The target was a PadR family transcriptional regulator from Lactobacillales.

Target sequence: MAEVISKDLIRGHTDTIVLNILQQGDSYGYQVAKRVRELSQGHYELNEATLYTVFRRLEKNGALTDYWGDETQGSRRKYYHVTTTGQEMLAEKKTAWEFAKPIIDELITGQITEED

Starting minibinder sequence: GEEELRRETKSLYKDAKKKLEEEGLEDLAKLVEKQIKELEGIEDMDLQEEVVNDFFQMLLDKIKERGDKEAYKFVKKMWRKYGKAMKKYKREQ

The two are predicted to dock like this:
Amino acid sequence: MAEVISKDLIRGHTDTIVLNILQQGDSYGYQVAKRVRELSQGHYELNEATLYTVFRRLEKNGALTDYWGDETQGSRRKYYHVTTTGQEMLAEKKTAWEFAKPIIDELITGQITEED
Amino acid sequence: GEEELRRETKSLYKDAKKKLEEEGLEDLAKLVEKQIKELEGIEDMDLQEEVVNDFFQMLLDKIKERGDKEAYKFVKKMWRKYGKAMKKYKREQ
């Protein structure tokens, strides 16, 4: 039984997570949600309703486009593709995260040392 | 129209649920019942199509994990019927 990462802890990072997954290959909603669960080893599950909201926001911002996939089986899935703008957004978000990560860690876990 | 598509979609889900119950896949049947209710809250037909297709894919994956070939074939048939209903709806728009 694994602990679940709280919604508050991951808030604000959902767009980055979704962009990072889609940057590795075009995909559709269920597959993205499944990949989030797999990468987090079950410690975080992205609610699909939230995911569709994220898709719409990222499309409105120009980070994603969508298209309907092949209907070889008579039905089709809506795939999302990361645009050049989305790649730039992801790179900026990753850089911001790497800068913030050790600072946040120190603020949460560090101890204030009294010096003169 | 839209009302006819919603009615057909609900009917296809109900047929899938019944088959899953007949095959002893009660947990999956409950997921279908929950989806029927959640679809009522989706007014955007483009979003509904995305949600329905994602749900059928998830359902088929779960059935395949259980190794139930009869349920898999039946639910896949329901998904194909949904695709036809959606194409008819889009032609009428």

All structures and all effects of sequence changes were inferred from computed models of the complex, and none was measured.

The first trial, K87N in binder helix 4, was strongly disfavored by the calculation, so the starting design remained the parent. K87 had formed a salt bridge with target E71, whereas the neutral asparagine only grazed target R76. Binder D54 also lost its hydrogen bond to the backbone of target Y30, and binder D61 stopped packing against that tyrosine, leaving it unclear which loss mattered.

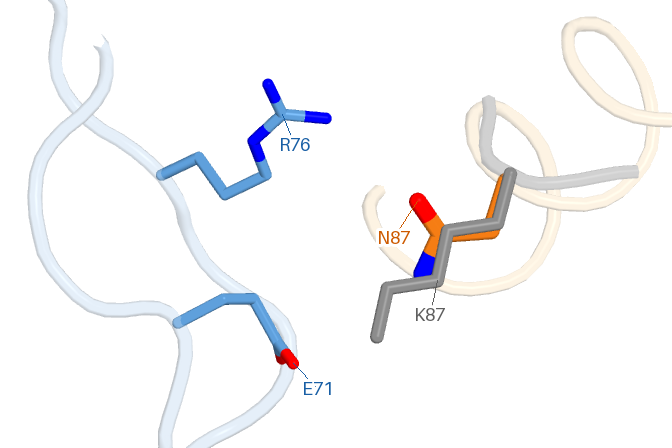
K87N is shown with target E71 and R76, with the old side chain in gray, the new one in orange and target residues in blue. In every panel, a dashed line is a polar contact in that particular model; the text counts only contacts that most of the models share.

M58I+W79Q gave a poorer predicted binder. In helix 3, isoleucine kept the methionine's contact with target Y30 and added one with E48. In helix 4, glutamine retained none of the tryptophan's packing or hydrogen bonding with target S75. Losing the large ring from this target loop was a plausible cause, although the replacements were not separated.

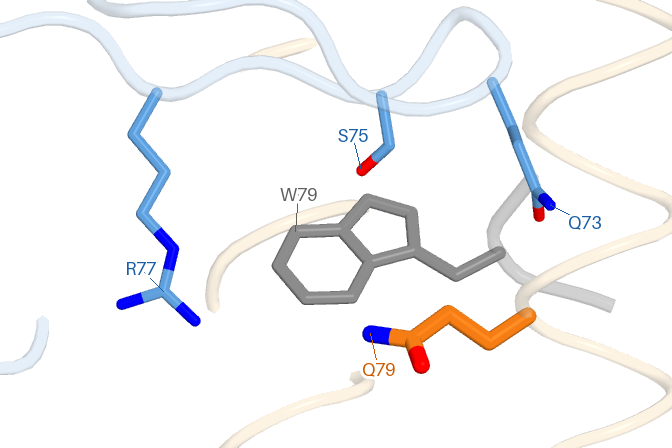
W79Q is shown with target Q73, S75 and R77.

E49I+N53L, both in helix 3, was predicted to be severely damaging. In the parent, E49 lay against target W68 and paired with the charge of target R76, while N53 packed against that arginine and hydrogen-bonded to its backbone. Aliphatic side chains can supply neither polar interaction, which may explain why the variant could not be placed reliably on the target.

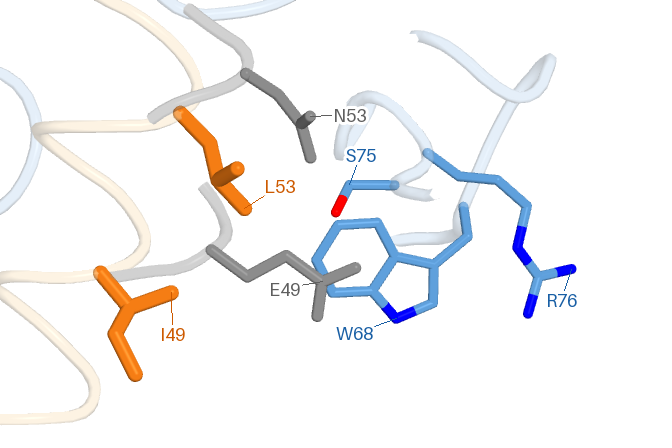
E49I+N53L is shown with target W68, S75 and R76.

The helix 4 replacement K76T was predicted to be tolerated, with about the same result as the parent, and was not carried forward. The lysine had rested against target Q73, and the shorter threonine made no persistent contact, suggesting that this interaction contributed little.

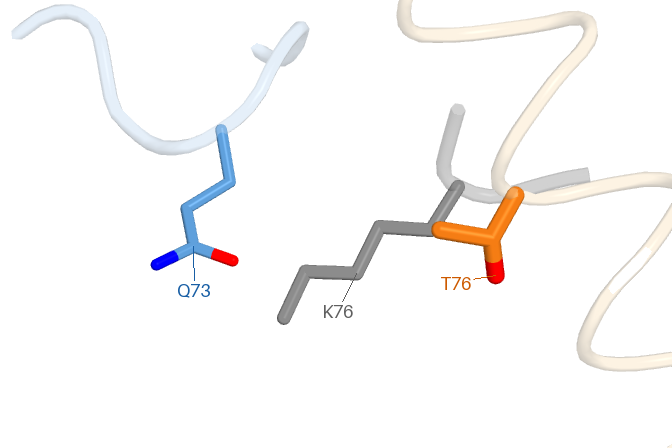
K76T is shown with target Q73.

L47F in helix 3 was predicted to weaken binding greatly. Leucine had packed against target Y52, but with phenylalanine the model found no well-defined complex. Both residues are hydrophobic, so the difficulty probably lay in the size or shape of the rigid ring.

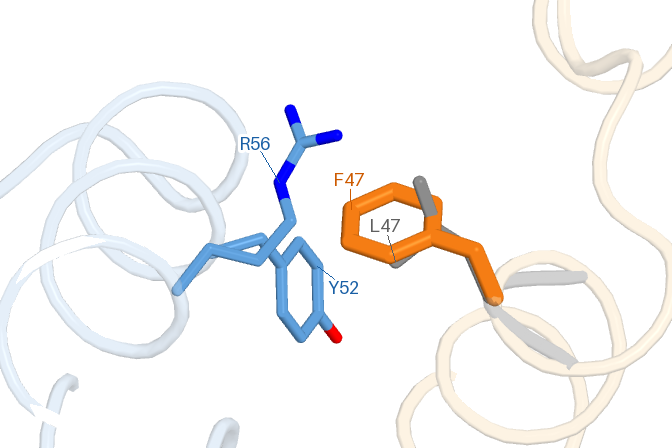
L47F is overlaid on the parent's pose, with target Y52 and R56.

The calculation also strongly disfavored D61L, farther along helix 3. The aspartate had both packed against target Y30 and hydrogen-bonded to it, and the variant had no dependable binding mode. Leucine offers nonpolar surface but no side-chain acceptor, so this site appeared to need a polar partner.

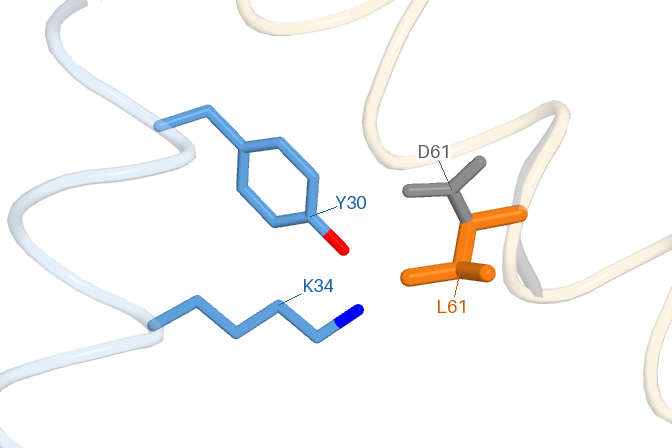
D61L is overlaid on the parent's pose, with target Y30 and K34.

D54N, in the middle of helix 3, produced a much poorer predicted binder. D54 had sat against target G29 and Y30, hydrogen-bonding to the Y30 backbone and to target Y52. Asparagine is similar in size, but it removes the charge and exchanges an acceptor oxygen for a donor group. The variant's placement became uncertain, suggesting that the site required the carboxylate itself.

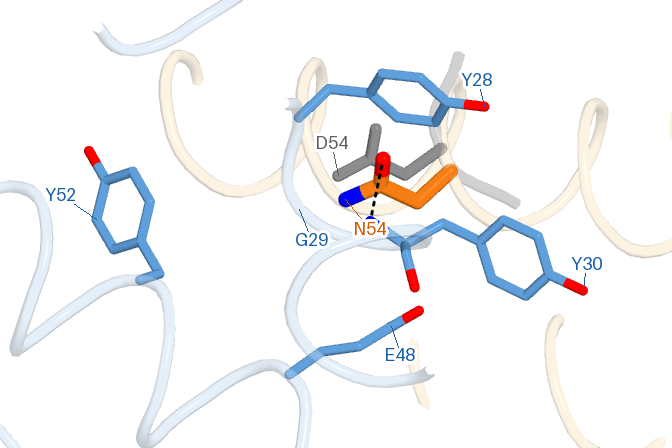
D54N is shown with target Y28, G29, Y30, E48 and Y52.

In the next trial, the helix 3 pair E49A+V51S was predicted to be highly damaging. Alanine gave up the glutamate's packing against target W68 and its salt bridge with R76. Serine only brushed target E48 and Y52, where valine had packed against the tyrosine, and binder W79 shifted its packing from target S75 to T72 and Q73. The lost charge pair, the lost hydrophobic contact or both could have been responsible.

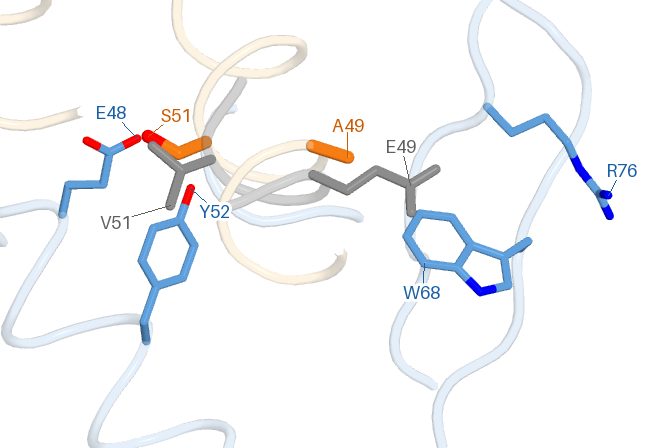
E49A+V51S is shown with target E48, Y52, W68 and R76.

Q57Y+R80K was disfavored by the calculation. In helix 3, tyrosine packed against target Y28, Y30 and R77 but lacked the glutamine's hydrogen bond to R77. In helix 4, lysine lost the arginine's faint contacts with target Q73, G74 and S75. Binder D54 also lost its hold on target Y30, so the bulky ring may have disturbed its neighbor, though neither replacement was tested alone.

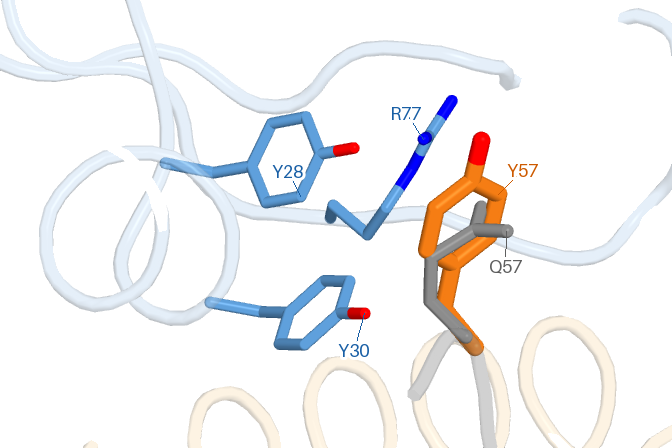
Q57Y is shown with target Y28, Y30 and R77.

D61L+R80G was a far poorer predicted binder than the parent. No reliable complex emerged once the aspartate that bonded to target Y30 and the lightly engaged helix 4 arginine were removed. D61L had been enough to cause this by itself, so the trial revealed little about the glycine.

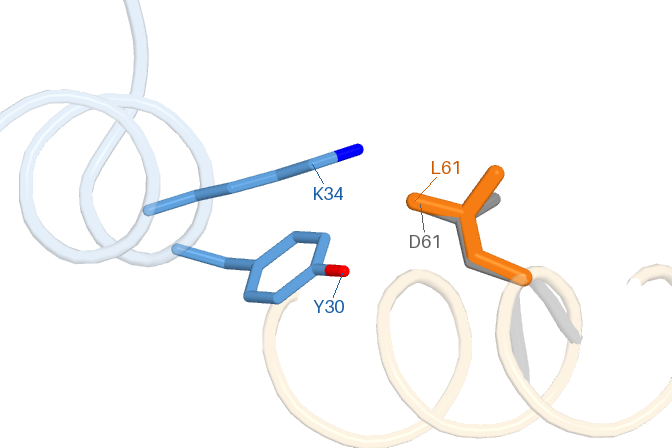
D61L is superimposed on the parent's pose, with target Y30 and K34.

Q48F+K87N was favored by the calculation and became the new parent. Neither glutamine nor phenylalanine at position 48 in helix 3 made a lasting contact with the target. K87N again removed the salt bridge with target E71, this time leaving marginal contacts with Q73 and G74. Because K87N alone had been strongly disfavored, the difference pointed to Q48F in this background, but the contacts did not explain it.

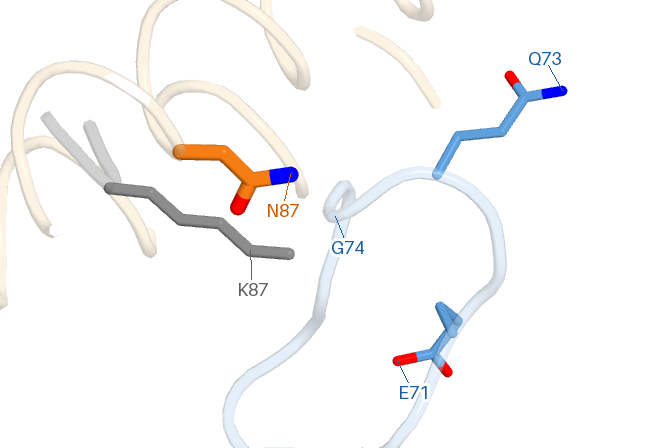
K87N is shown with target E71, Q73 and G74.

On this parent, E50D+D54N was predicted to weaken binding sharply. E50 in helix 3 had packed against target Y52, K78 and Y80, with a hydrogen bond to Y80 and a salt bridge to R56. The shorter aspartate might not span these partners. However, the variant lacked a well-defined pose, as had D54N alone, so the cost of E50D could not be judged.

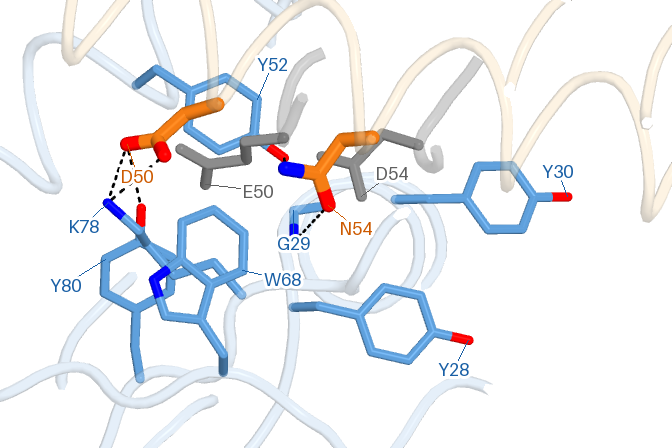
E50D+D54N is shown with target residues including Y30, Y52, K78 and Y80.

D54F+K84T was strongly disfavored as well, and the model could not settle on a bound arrangement. K84 in helix 4 had only skimmed target Q73, whereas D54 had hydrogen-bonded to target Y30 and Y52. Replacing that small acid with a large nonpolar ring was the likelier cause.

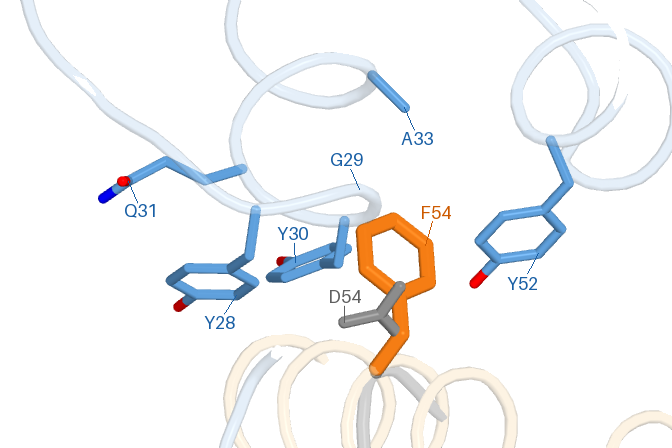
D54F is overlaid on the parent's pose, with target residues including G29, Y30 and Y52.

R80M+K84A was predicted to be neutral, and the parent was kept. Methionine preserved the arginine's glancing contact with target Q73, while alanine lost the equally slight one made by lysine. These two positive charges on helix 4 therefore seemed dispensable.

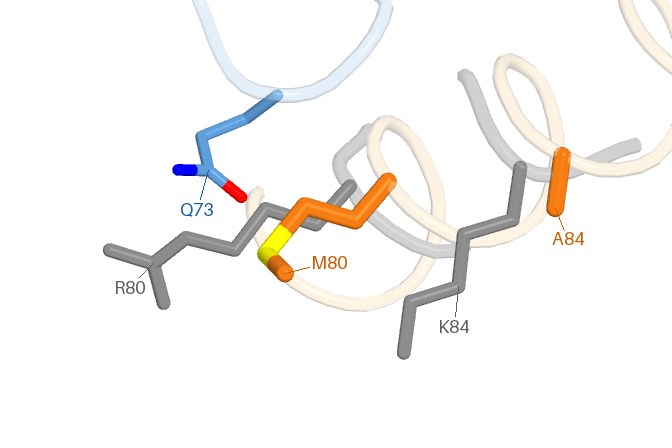
R80M+K84A is shown with target Q73.

D54V+K90A gave a much poorer predicted binder, with no trustworthy placement on the target. K90 in helix 4 had lain near the like charge of target R76, so alanine could have relieved a repulsion. Any such benefit was apparently outweighed by the valine, whose side chain cannot hydrogen-bond to target Y30 or Y52.

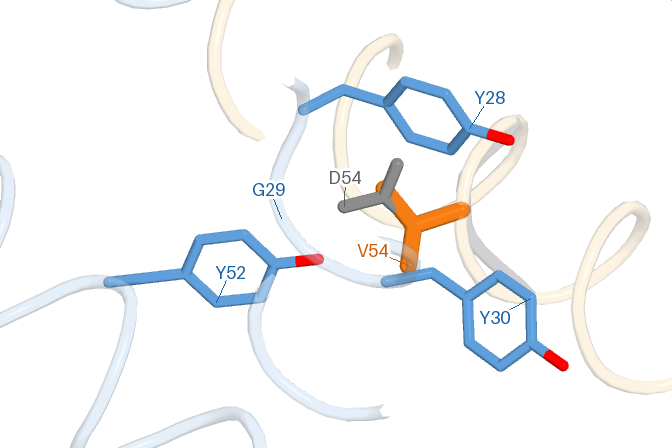
D54V is overlaid on the parent's pose, with target Y28, G29, Y30 and Y52.

Tested alone, D54F was predicted to be severely damaging. The binding mode was again undefined, showing that K84T was not needed for the earlier decline. Phenylalanine could not reproduce the aspartate's hydrogen bonds and was probably also too large to lie against target G29 and Y30.

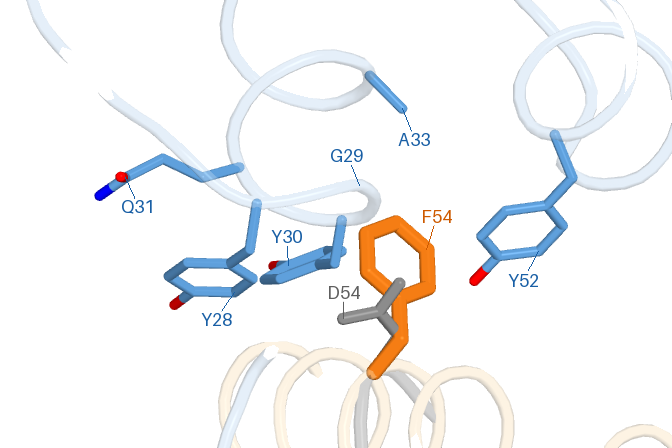
D54F is superimposed on the parent's pose, with target Y28, G29, Y30, Q31, A33 and Y52.

Q57D was predicted to strengthen binding and was carried forward. The aspartate kept the glutamine's packing against target Y28 and Y30, added a hydrogen bond to Y28, and turned the hydrogen bond with target R77 into a salt bridge. Placing a negative charge beside the arginine probably accounted for the gain, which came even though binder D54 lost its bond to the target Y30 backbone.

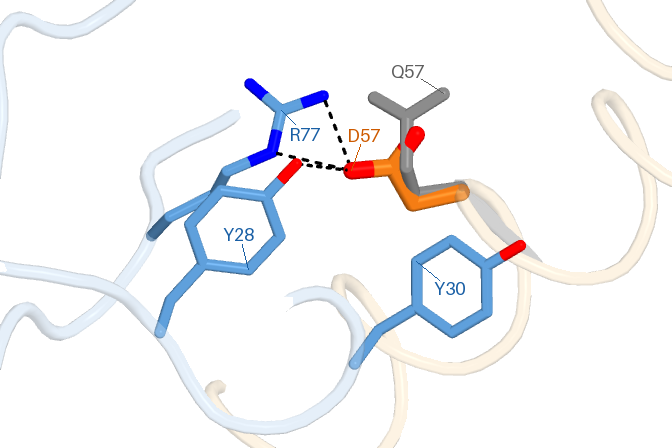
Q57D is shown with target Y28, Y30 and R77.

E38F+K90L was predicted to be advantageous, and this variant became the parent. E38 in helix 2 had made no stable contact, whereas phenylalanine packed against target E48, A49 and Y52. Leucine removed the positive charge near target R76 and scarcely contacted that residue. Binder Q35 gained a hydrogen bond to target E48, and binder D54 regained its bond to the target Y30 backbone, although binder D57 lost its bond to target Y28. Added packing and reduced repulsion may both have helped, but their contributions were not separated.

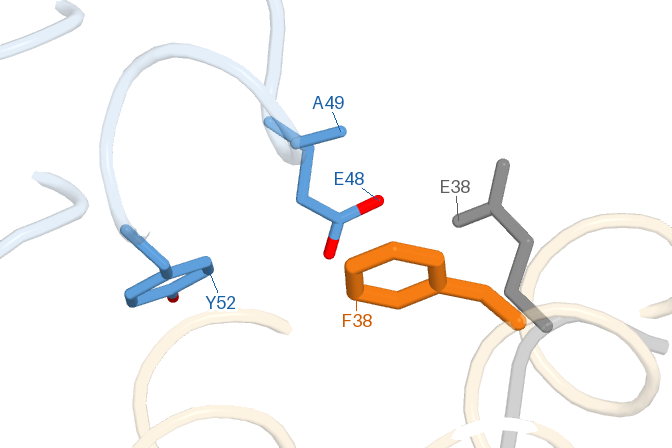
E38F is shown with target E48, A49 and Y52.

The calculation strongly disfavored D54V+L90E, and the parent was retained. Glutamate formed a salt bridge with target R76, which leucine had hardly reached. Valine still packed against target Y30 but lost the contact with G29 and the hydrogen bonds to Y30 and Y52. Binder D57 also stopped packing against target Y30, and binder W79 lost its hydrogen bond to target S75. The new charge pair apparently could not compensate for the missing aspartate.

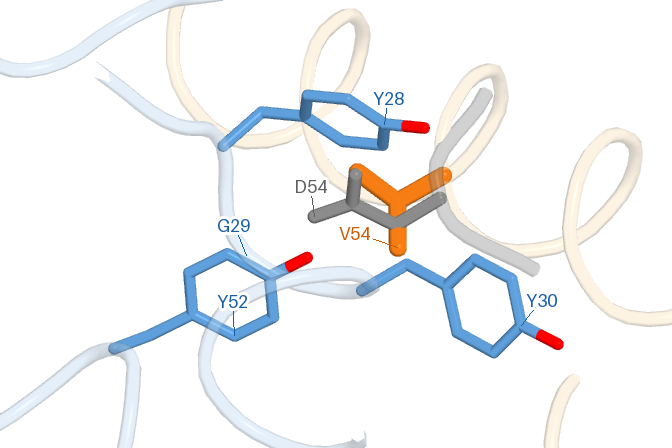
D54V is shown with target Y28, G29, Y30 and Y52.

The best design overall carried E38F+Q48F+Q57D+K87N+K90L. It was a far better predicted binder than the starting design, and its interface was modelled with confidence.

Final sequence: GEEELRRETKSLYKDAKKKLEEEGLEDLAKLVEKQIKFLEGIEDMDLFEEVVNDFFDMLLDKIKERGDKEAYKFVKKMWRKYGKAMNKYLREQ

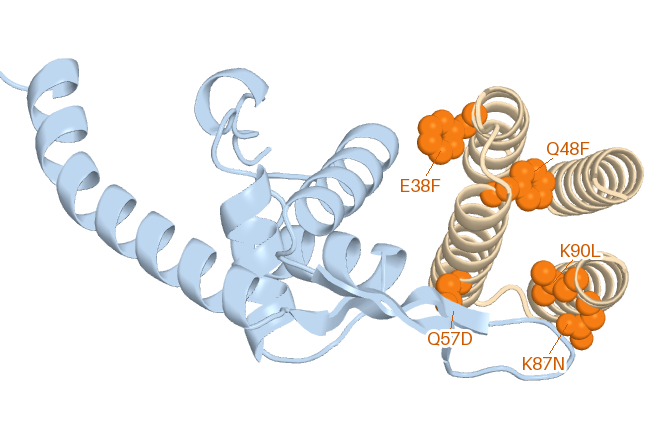
The whole final complex is shown with the target in pale blue, the binder in pale orange and side chains that differ from the start as orange spheres.

Taken together, the predictions favored a binder whose acidic helix 3 met the target's tyrosines and basic residues. The clearest requirement was aspartate at binder position 54, bonded to target Y52 and the Y30 backbone. Aspartate was also preferred at 57, beside target R77, and at 61, beside target Y30 and K34. Binder D46, E49 and E50 paired with target K78, R76 and R56, respectively, and binder N53 held the target R76 backbone, although none of these four was varied alone. Hydrophobic binder residues F38, L47 and V51 gathered around target Y52, and binder W79 engaged the target loop at S75. The favored design also had an uncharged residue at 90, near target R76, and phenylalanine at 48, whose role remained unexplained.

The predictions argued against amide or hydrophobic side chains at binder position 54, leucine at 61 and phenylalanine at 47. Paired replacements also cautioned against removing the polar groups at 49 and 53, placing a bulky ring at 57 or giving up the tryptophan at 79. Binder positions 76, 80 and 84 tolerated substitution with little predicted effect.